# Substitutions in an antibody Fv against a plasmid stabilization protein

The starting design is an antibody Fv set against a strand and neighbouring helices of a plasmid stabilization protein from Candidatus Gottesmanbacteria. All structures and binding outcomes here are computed, not measured.

Target: MRIFLSSSYIRAYKRKIRKNSQRAVTIKEKIKVFQTNPTNPILSLHKLKDEKQDVWSFSLERNLRILFVHIPEGVLFIHIGTHDEVY

Starting design: VH: EVQLVESGGGLVQPGGSLRLSCAASGFTLDDYRIHWVRQAPGKGLEWLGEIVAELDITDYADSVKGRFTISADTSKNTAYLQMNSLRAEDTAVYYCARSKINELFSRFDYWGQGTLVTVSS VL: DIQMTQSPSSLSASVGDRVTITCRASQDISKWLAWYQQKPGKAPKLLIYSASSLQSGVPSRFSGSGSGTDFTLTISSLQPEDFATYYCQQYRTLPYTFGQGTKVEIK

Modelled complex:
């Protein structure tokens, strides 16, 4: 499964890891889990309600998630943020 | 002055291992995928795999999956190709190239000059 | 995997000639095709991307056309520095794949 990154995701990601090197490590580890088995329970994968497009979410840490959509070529990460920022 | 410089090529016996480096200058790996592409003598070009260095996201061609590993060290602005279980058919010039990570379909705008790997008894 | 077939495999031409090279994809790749020039002992250099977009710094005598499965690189007036091998490459779907190359030689 190939992973694509939107410009919006990249900007949010850079903000989230600023002055937080441990978070960057955690994000890398969780993305590897996602690539290996996106249904791994530690990811708490789920589809968001009421979206025109099927938007999905998985957990990076207690209050940090990635939002993504499926595209023909793989998955596109569209946002990263806390519960309040993504919901 | 965007540059990519490969190094670490040489002569290795079948079954051996070798690590190639791709040192980037004039840009940071943060905003690019780094690709490895090889060219056997007198032959065409073969894409081997890619990495998004910032996130350690990798993809591989089937011909090398399980034998080759792409990695990166963003603090050194360098990507790596670890080649294991080398075979005679892995003899080639190995290039690295870049593409933008924020484009769904992005071209290889810059390539390194390549490093030769020879797998022979 | 998407197979890329170039034609011809080689050609001989004179300075000033119009040169046409074709590339066919085994599946629809939309416009996601690039053309590279490679000289002996050198890395490939990007000429054309998105089927018809000229890369910065590439002379306007190079042009590309096509979409879907059939693509063409044209050199309107061949120059001495254009004697090289040319490759097409699809970049829609992994693995990325290249044509086998077209060698353009001096007549």
């Amino acid at each position: 499964m190939r992973i694509f990154l939107s410009s919006s995701y990249i900007r949010a990601y850079k903000r989230k890891i600023r002055k937080n090197s441990q978070r960057a490590v955690t994000i890398k580890e969780k993305i590897k889990v996602f690539q290996t088995n996106p249904t791994n329970p530690i990811l708490s994968l789920h589809k968001l309600k009421d979206e025109k497009q099927d938007v999905w979410s998985f957990s990076l840490e207690r209050n940090l998630r990635i939002l993504f959509v499926h595209i023909p070529e793989g998955v596109l990460f569209i946002h990263i943020g806390t519960h309040d920022e993504v919901y | 002055e965007v540059q990519l410089v490969e190094s670490g090529g040489g002569l290795v016996q079948p079954g051996g291992s070798l690590r190639l480096s791709c040192a980037a200058s004039g840009f940071t790996l943060d905003d690019y995928r780094i690709h490895w592409v090889r060219q056997a003598p007198g032959k065409g070009l073969e894409w081997l795999g890619e990495i998004v260095a910032e996130l350690d996201i990798t993809d591989y061609a089937d011909s090398v999956k399980g034998r080759f590993t792409i990695s990166a060290d963003t603090s050194k602005n360098t990507a790596y190709l670890q080649m294991n279980s080398l075979r005679a058919e892995d003899t080639a010039v190995y290039y690295c190239a870049r593409s933008k990570i924020n484009e769904l379909f992005s071209r290889f705008d810059y390539w390194g000059q390549g490093t030769l790997v020879t797998v022979s008894s | 995997d998407i197979q890329m077939t170039q034609s011809p495999s080689s050609l001989s031409a004179s300075v000033g000639d119009r040169v046409t090279i074709t590339c066919r994809a085994s599946q629809d790749i939309s416009k996601w095709l690039a053309w590279y020039q490679q000289k002996p002992g050198k890395a490939p250099k990007l000429l054309i991307y998105s089927a018809s977009s000229l890369q910065s710094g590439v002379p306007s005598r190079f042009s590309g056309s096509g979409s879907g499965t059939d693509f063409t690189l044209t050199i309107s007036s061949l120059q001495p520095e254009d004697f090289a091998t040319y490759y097409c490459q699809q970049y829609r779907t992994l693995p990325y794949t290249f044509g086998q190359g077209t060698k353009v030689e001096i007549k």

Antibody residues carry HC (heavy chain) or LC (light chain) and are numbered sequentially along each chain; numbered residues without these labels belong to the target.

CDR-H2 covers a hydrophobic patch formed by target Ile3, Leu5, Tyr13 and Ile31, while CDR-H3 reaches Phe4, Ser7 and Ile10. Salt bridges engage Arg2, Lys14, Lys32 and Glu73. Each variant is compared with the working design, the best so far.

## HC p.Asp56Tyr

HC Asp56, in CDR-H2, packs against Lys28 and forms a salt bridge with Lys32. With tyrosine here, computed binding holds level, and the working design stays. The ring only grazes Lys28, suggesting the salt bridge is dispensable or offset by a new HC Thr58 backbone hydrogen bond to Gln35.

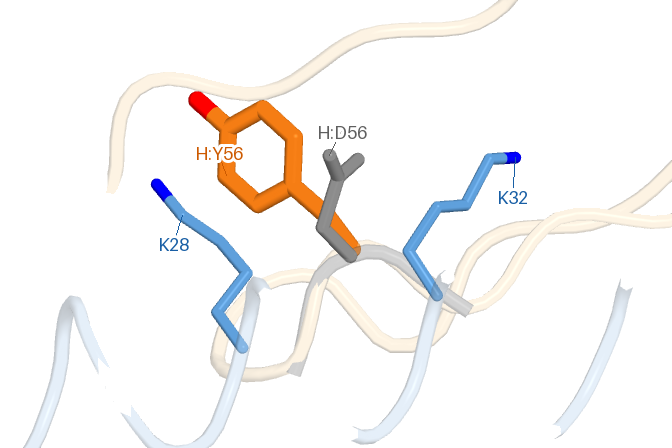
HC p.Asp56Tyr beside target Lys28 and Lys32, with the old side chain gray, the new one orange and target residues blue. In every panel, a dashed line is a polar contact in that particular model; only those that persist from model to model count as bonds in the text.

## HC p.Asp31Tyr/p.Ile57Val/p.Ile101Leu

HC Asp31, in CDR-H1, pairs with Lys14; HC Ile57 contacts Ile3 and Ile31; HC Ile101, in CDR-H3, contacts Ile10. Computed binding goes down, and the variant is dropped. Tyrosine moves onto Ile10, valine trades Ile31 for Gln35, and leucine makes a backbone hydrogen bond with Leu5. Losing the original charge pair may matter, although HC Asp30 takes over Lys14.

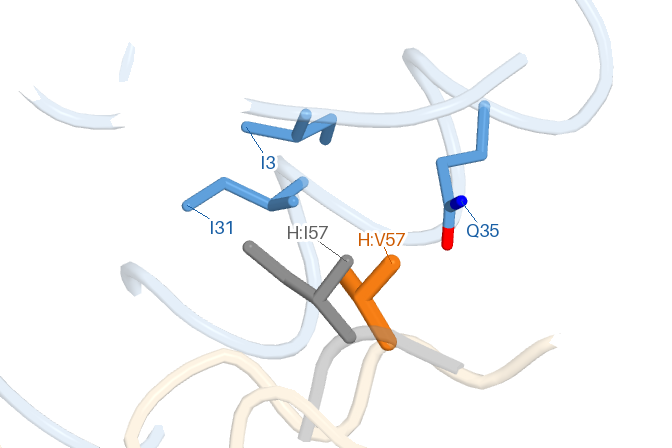
HC p.Ile57Val with target Ile3, Ile31 and Gln35.

## HC p.Val52Tyr/p.Glu54Phe/p.Thr58Leu

In CDR-H2, HC Val52 brushes Leu5, HC Glu54 packs against and hydrogen-bonds to Tyr13, and HC Thr58 skims Gln35. Computed binding scarcely moves, so nothing is kept. Tyrosine rests on Leu5, phenylalanine covers Tyr13 and Ile17, and backbone hydrogen bonds reach Tyr13 and Gln35. These added contacts bring no evident benefit.

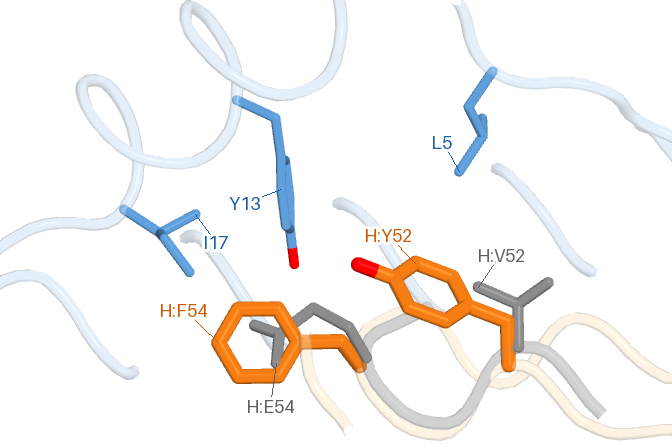
HC p.Val52Tyr/p.Glu54Phe with target Leu5, Tyr13 and Ile17.

## HC p.Arg33Tyr/p.Leu55Ile and LC p.Leu94Phe

HC Arg33 hydrogen-bonds to the Ile3 backbone, close to the like-charged Arg2. HC Leu55 sits among Leu5, Tyr13 and Ile31, and LC Leu94, in CDR-L3, lies against Arg2. Computed binding goes down sharply, and the set is discarded. No reliable placement emerges, so contacts cannot identify the cause.

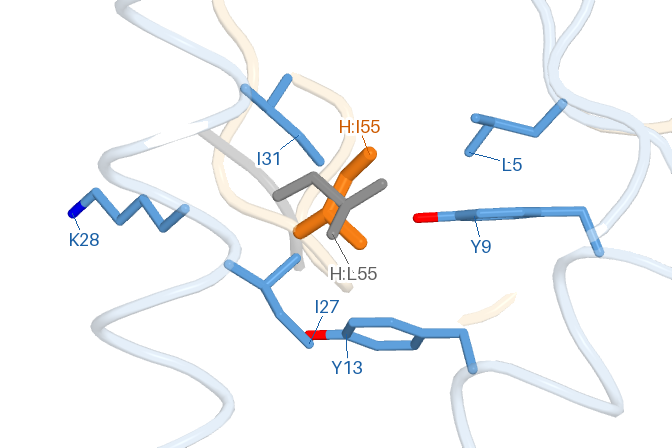
HC p.Leu55Ile among target Leu5, Tyr13, Ile31 and their neighbours.

## HC p.Ile57Val/p.Ile101Met and LC p.Leu94Glu

The outgoing residues all provide packing: HC Ile57 with Ile3 and Ile31, HC Ile101 with Ile10, and LC Leu94 with Arg2. Computed binding goes down steeply, leaving the working design unchanged. Glutamate could in principle pair with Arg2, but the complex is too uncertain to interpret.

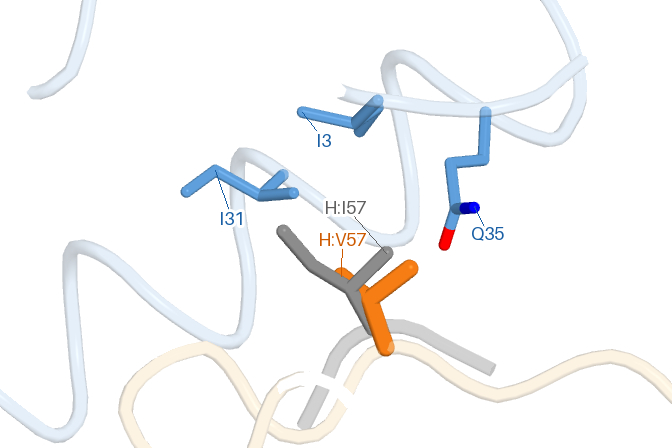
HC p.Ile57Val near target Ile3, Ile31 and Gln35.

## HC p.Asn102Asp/p.Leu104Ile and LC p.Arg92Lys

In CDR-H3, HC Asn102 hydrogen-bonds to Ser7 and HC Leu104 meets Phe4; LC Arg92 forms a salt bridge with Glu73. Computed binding goes up, and this becomes the working design. Aspartate keeps the Ser7 bond, isoleucine reaches both Phe4 and Ile71, and lysine only grazes Glu73. A charged hydrogen-bond acceptor and broader hydrophobic packing could each help, but their effects are not separated.

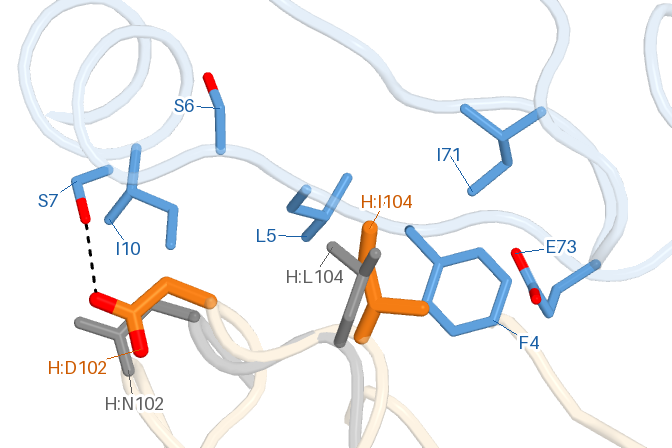
HC p.Asn102Asp/p.Leu104Ile with target Phe4, Ser7, Ile71 and surrounding residues.

## HC p.Glu54Leu

HC Glu54 lies against helical Tyr13 and hydrogen-bonds to it. With leucine, computed binding goes up, and the substitution is carried forward. The packing survives without the hydrogen bond. Leucine probably covers the aromatic ring without the cost of stripping water from a carboxylate.

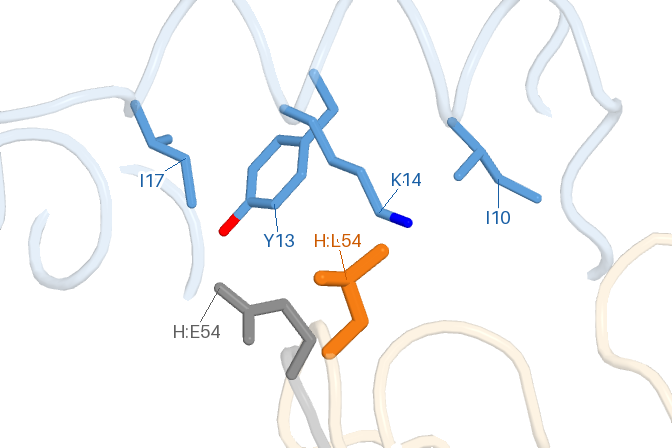
HC p.Glu54Leu with target Ile10, Tyr13, Lys14 and Ile17.

## HC p.Asp30Asn/p.Leu54Glu/p.Glu103Gln

HC Asp30 brushes Lys14, HC Leu54 covers Tyr13, and HC Glu103 has no lasting target contact. Down goes computed binding, by a wide margin, and the variant is rejected. Asparagine loses touch with the target, glutamine skims Phe4, and glutamate restores the Tyr13 hydrogen bond. Reversing the previous gain likely explains part of the fall.

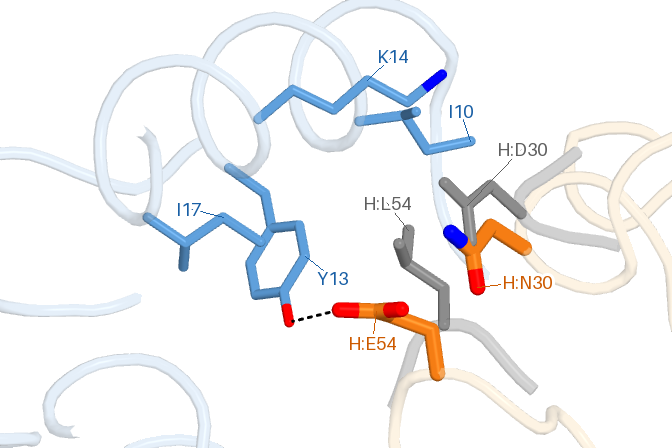
HC p.Asp30Asn/p.Leu54Glu near target Tyr13 and Lys14.

## HC p.Leu55Thr/p.Asp102Tyr and LC p.Lys92Tyr

HC Leu55 contacts Leu5, Tyr9, Tyr13 and Ile31; HC Asp102 bonds to Ser7; LC Lys92 grazes Glu73. Computed binding goes down heavily, and none is retained. Threonine keeps only Leu5 and Tyr13, the HC tyrosine packs against Ser6 and Ser7 without the hydrogen bond, and the LC tyrosine finds no steady partner. An underfilled patch may contribute, as may the lost HC Asp31 bridge to Lys14.

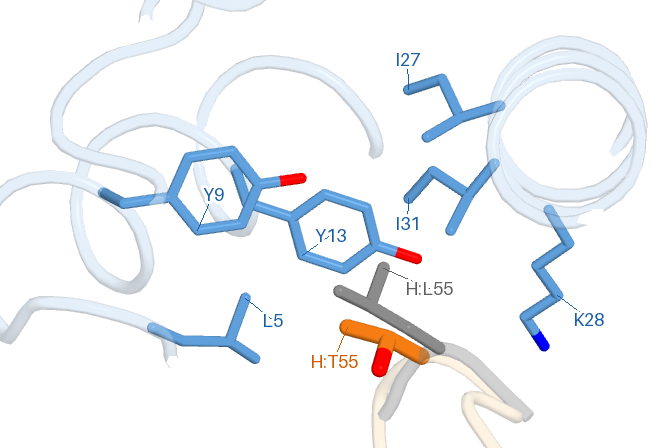
HC p.Leu55Thr among target Leu5, Tyr9, Tyr13 and Ile31.

## HC p.Arg33Leu

HC Arg33, in CDR-H1, bonds to the Ile3 backbone beside Arg2. Leucine leaves computed binding essentially unchanged and is not adopted. It makes no persistent target contact. Relief from charge repulsion may balance the lost hydrogen bond.

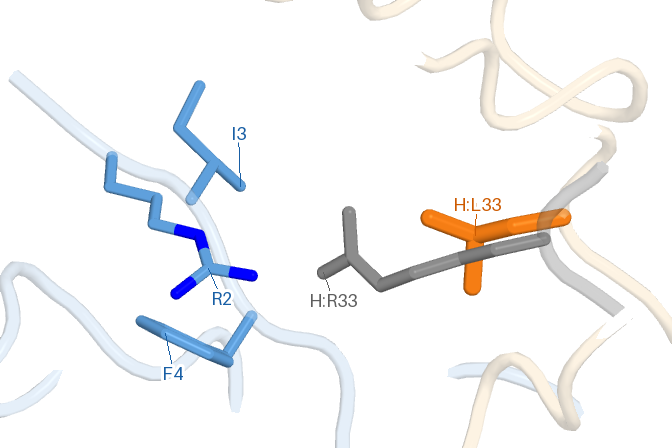
HC p.Arg33Leu with target Arg2, Ile3 and Phe4.

## HC p.Ile104Lys

HC Ile104 rests against Phe4, Ile71 and Glu73. Computed binding is about the same with lysine, so isoleucine stays. Lysine preserves those contacts, presumably through its long hydrocarbon stem, and adds a salt bridge to Glu73. That pairing may only repay the cost of taking the charges out of water.

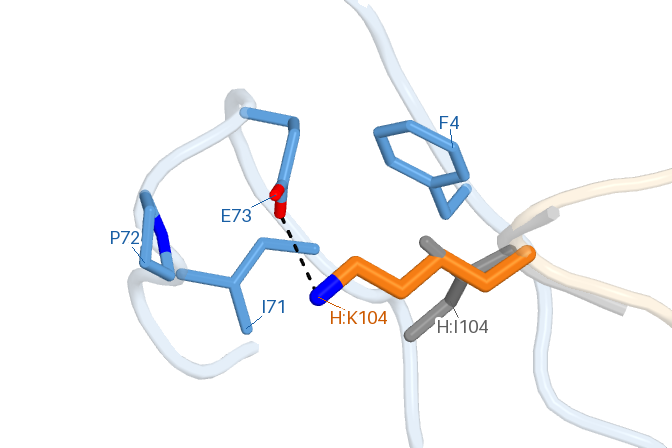
HC p.Ile104Lys with target Phe4, Ile71, Pro72 and Glu73.

## HC p.Ile57Val/p.Ile101Leu and LC p.Tyr96Phe

HC Ile57 contacts Ile3 and Ile31, HC Ile101 contacts Ile10, and LC Tyr96, in CDR-L3, hydrogen-bonds to Arg2. Computed binding goes up, and all three enter the working design. Valine keeps Ile3, leucine spans Leu5 and Ile10, and phenylalanine only brushes Arg2. Leucine's wider reach is one plausible benefit. Both HC substitutions appeared in the weaker-ranked variant with HC p.Asp31Tyr, so their value may depend on context.

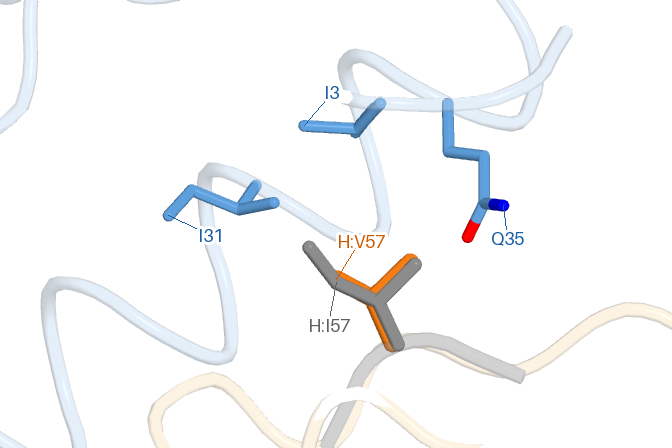
HC p.Ile57Val beside target Ile3, Ile31 and Gln35.

## HC p.Leu54Lys/p.Leu55Met/p.Asp102Gln

HC Leu54 covers Tyr13; HC Leu55 contacts Leu5, Tyr13, Ile31 and Phe77; HC Asp102 bonds to Ser7. Computed binding goes down a long way, and the variant is set aside. Lysine leaves Tyr13 for Ile10, methionine exchanges Phe77 for Tyr9, and glutamine still bonds to Ser7. The HC Asp31 bridge to Lys14 disappears, and a new positive charge near this basic helix may be unwelcome.

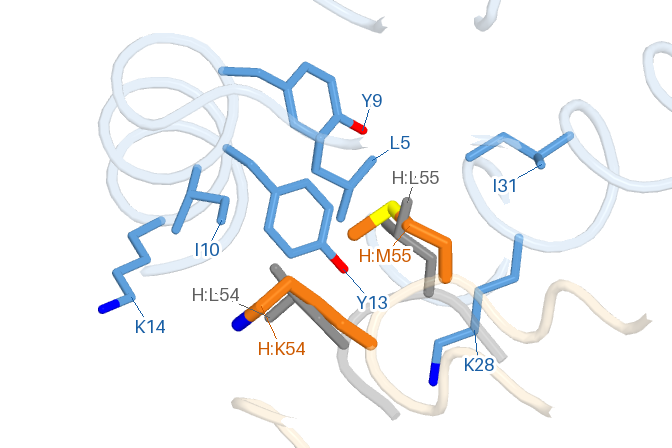
HC p.Leu54Lys/p.Leu55Met with target Leu5, Ile10, Tyr13, Lys14 and nearby residues.

## HC p.Val52Trp/p.Val57Leu and LC p.Lys92Tyr

HC Val52 skims Leu5, HC Val57 packs against Ile3, and LC Lys92 grazes Glu73. Computed binding goes down drastically, so the working design stands. No dependable pose is found. Two larger CDR-H2 side chains might crowd the strand, but no contacts confirm this.

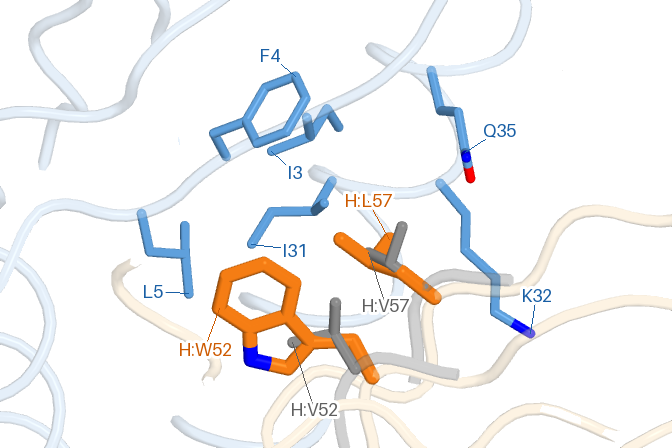
HC p.Val52Trp/p.Val57Leu near target Ile3, Leu5 and Ile31.

## HC p.Arg33Gln/p.Asp59Ile/p.Phe105His

HC Arg33 bonds to the Ile3 backbone, HC Asp59 brushes Met1, Arg2 and Gln35, and HC Phe105 rests on Glu73. Together the substitutions send computed binding down and are dropped. Glutamine grazes Arg2 and Phe4, isoleucine packs against Arg2, and histidine hydrogen-bonds to Glu73. Removing an acid near Arg2 may hurt, as may HC Leu101 losing Ile10.

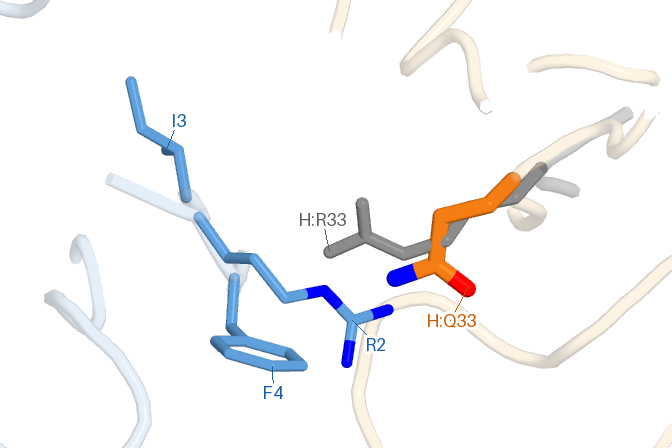
HC p.Arg33Gln with target Arg2, Ile3 and Phe4.

## HC p.Glu50Ala/p.Asp102Gln/p.Phe105Leu

HC Glu50, in CDR-H2, forms a salt bridge with Arg2, HC Asp102 bonds to Ser7, and HC Phe105 contacts Glu73. Computed binding goes down greatly, and nothing is carried forward. Alanine cannot reach Arg2, glutamine only skims Leu5 and Ser7, and leucine stays on Glu73. Losing both polar anchors is a likely cause.

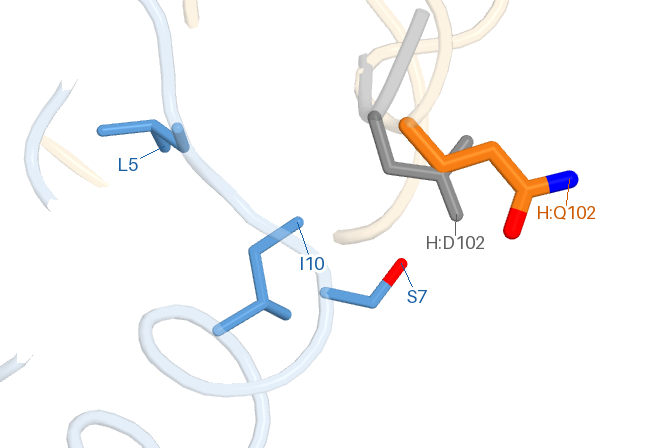
HC p.Asp102Gln with target Leu5, Ser7 and Ile10.

## HC p.Leu54Val

HC Leu54 packs against Tyr13. With valine, computed binding goes down, so leucine remains. Valine still meets Tyr13, but HC Leu55 loses that contact and HC Thr58 loses its backbone bond to Gln35. The shorter, beta-branched side chain may alter how the loop sits.

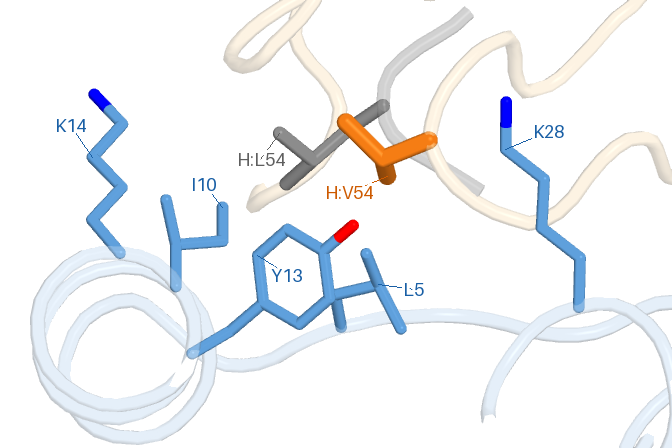
HC p.Leu54Val with target Leu5, Ile10, Tyr13, Lys14 and Lys28.

## HC p.Leu54Phe/p.Thr58Val and LC p.Leu94Asn

HC Leu54 covers Tyr13, the HC Thr58 backbone bonds to Gln35, and LC Leu94 lies against Arg2. Computed binding goes down sharply, and the variant is discarded. Phenylalanine reaches Leu5 and Tyr13, valine only brushes Gln35, and asparagine stays against Arg2. HC Leu55 loses Tyr13 and HC Leu101 loses Ile10, suggesting disturbed packing. Phenylalanine was tolerated here in an earlier combination, so it cannot be singled out.

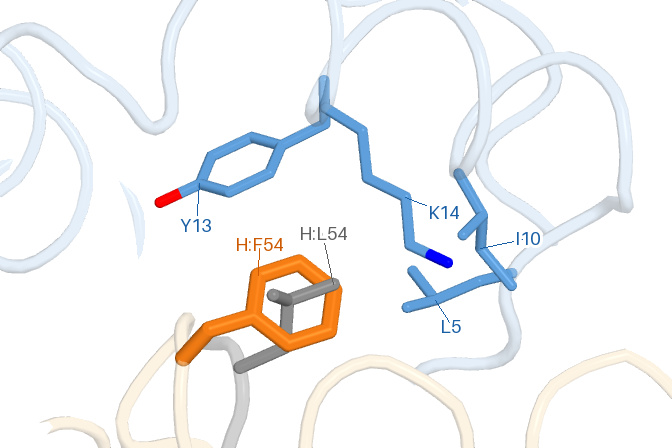
HC p.Leu54Phe with target Leu5, Ile10, Tyr13 and Lys14.

## The final design and what the target favors

The best design carries HC p.Glu54Leu/p.Ile57Val/p.Ile101Leu/p.Asn102Asp/p.Leu104Ile and LC p.Arg92Lys/p.Tyr96Phe. Its computed binding is far above the start, and its interface is confidently predicted.

Final design: VH: EVQLVESGGGLVQPGGSLRLSCAASGFTLDDYRIHWVRQAPGKGLEWLGEIVALLDVTDYADSVKGRFTISADTSKNTAYLQMNSLRAEDTAVYYCARSKLDEIFSRFDYWGQGTLVTVSS VL: DIQMTQSPSSLSASVGDRVTITCRASQDISKWLAWYQQKPGKAPKLLIYSASSLQSGVPSRFSGSGSGTDFTLTISSLQPEDFATYYCQQYKTLPFTFGQGTKVEIK

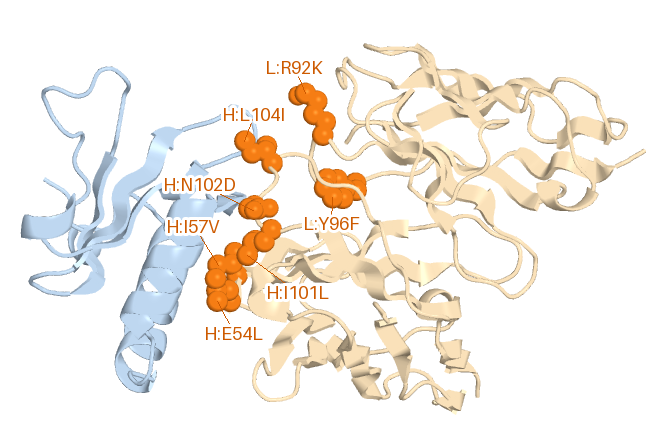
The final complex, with the target pale blue, the antibody pale orange and substituted side chains as orange spheres.

The predictions favor an aliphatic centre. The clearest case is HC Leu54 against Tyr13, which outranks both glutamate and valine in single substitutions. HC Leu55 fills the patch of Leu5, Tyr13, Ile31 and Phe77, supported by HC Val57 on Ile3, HC Leu101 on Leu5 and Ile10, and HC Ile104 on Phe4 and Ile71.

Around this centre, they favor keeping acids: HC Asp31 for Lys14, HC Glu50 for Arg2 and HC Asp102 for Ser7. Every variant replacing one of these, HC Leu55 or LC Leu94 (against Arg2) lowers computed binding, though always alongside other substitutions. HC positions 33, 56 and 104 each tolerate a very different side chain.

The predictions argue against charge or a shorter side chain at HC position 54, and against trading established packing for extra hydrogen bonds or salt bridges.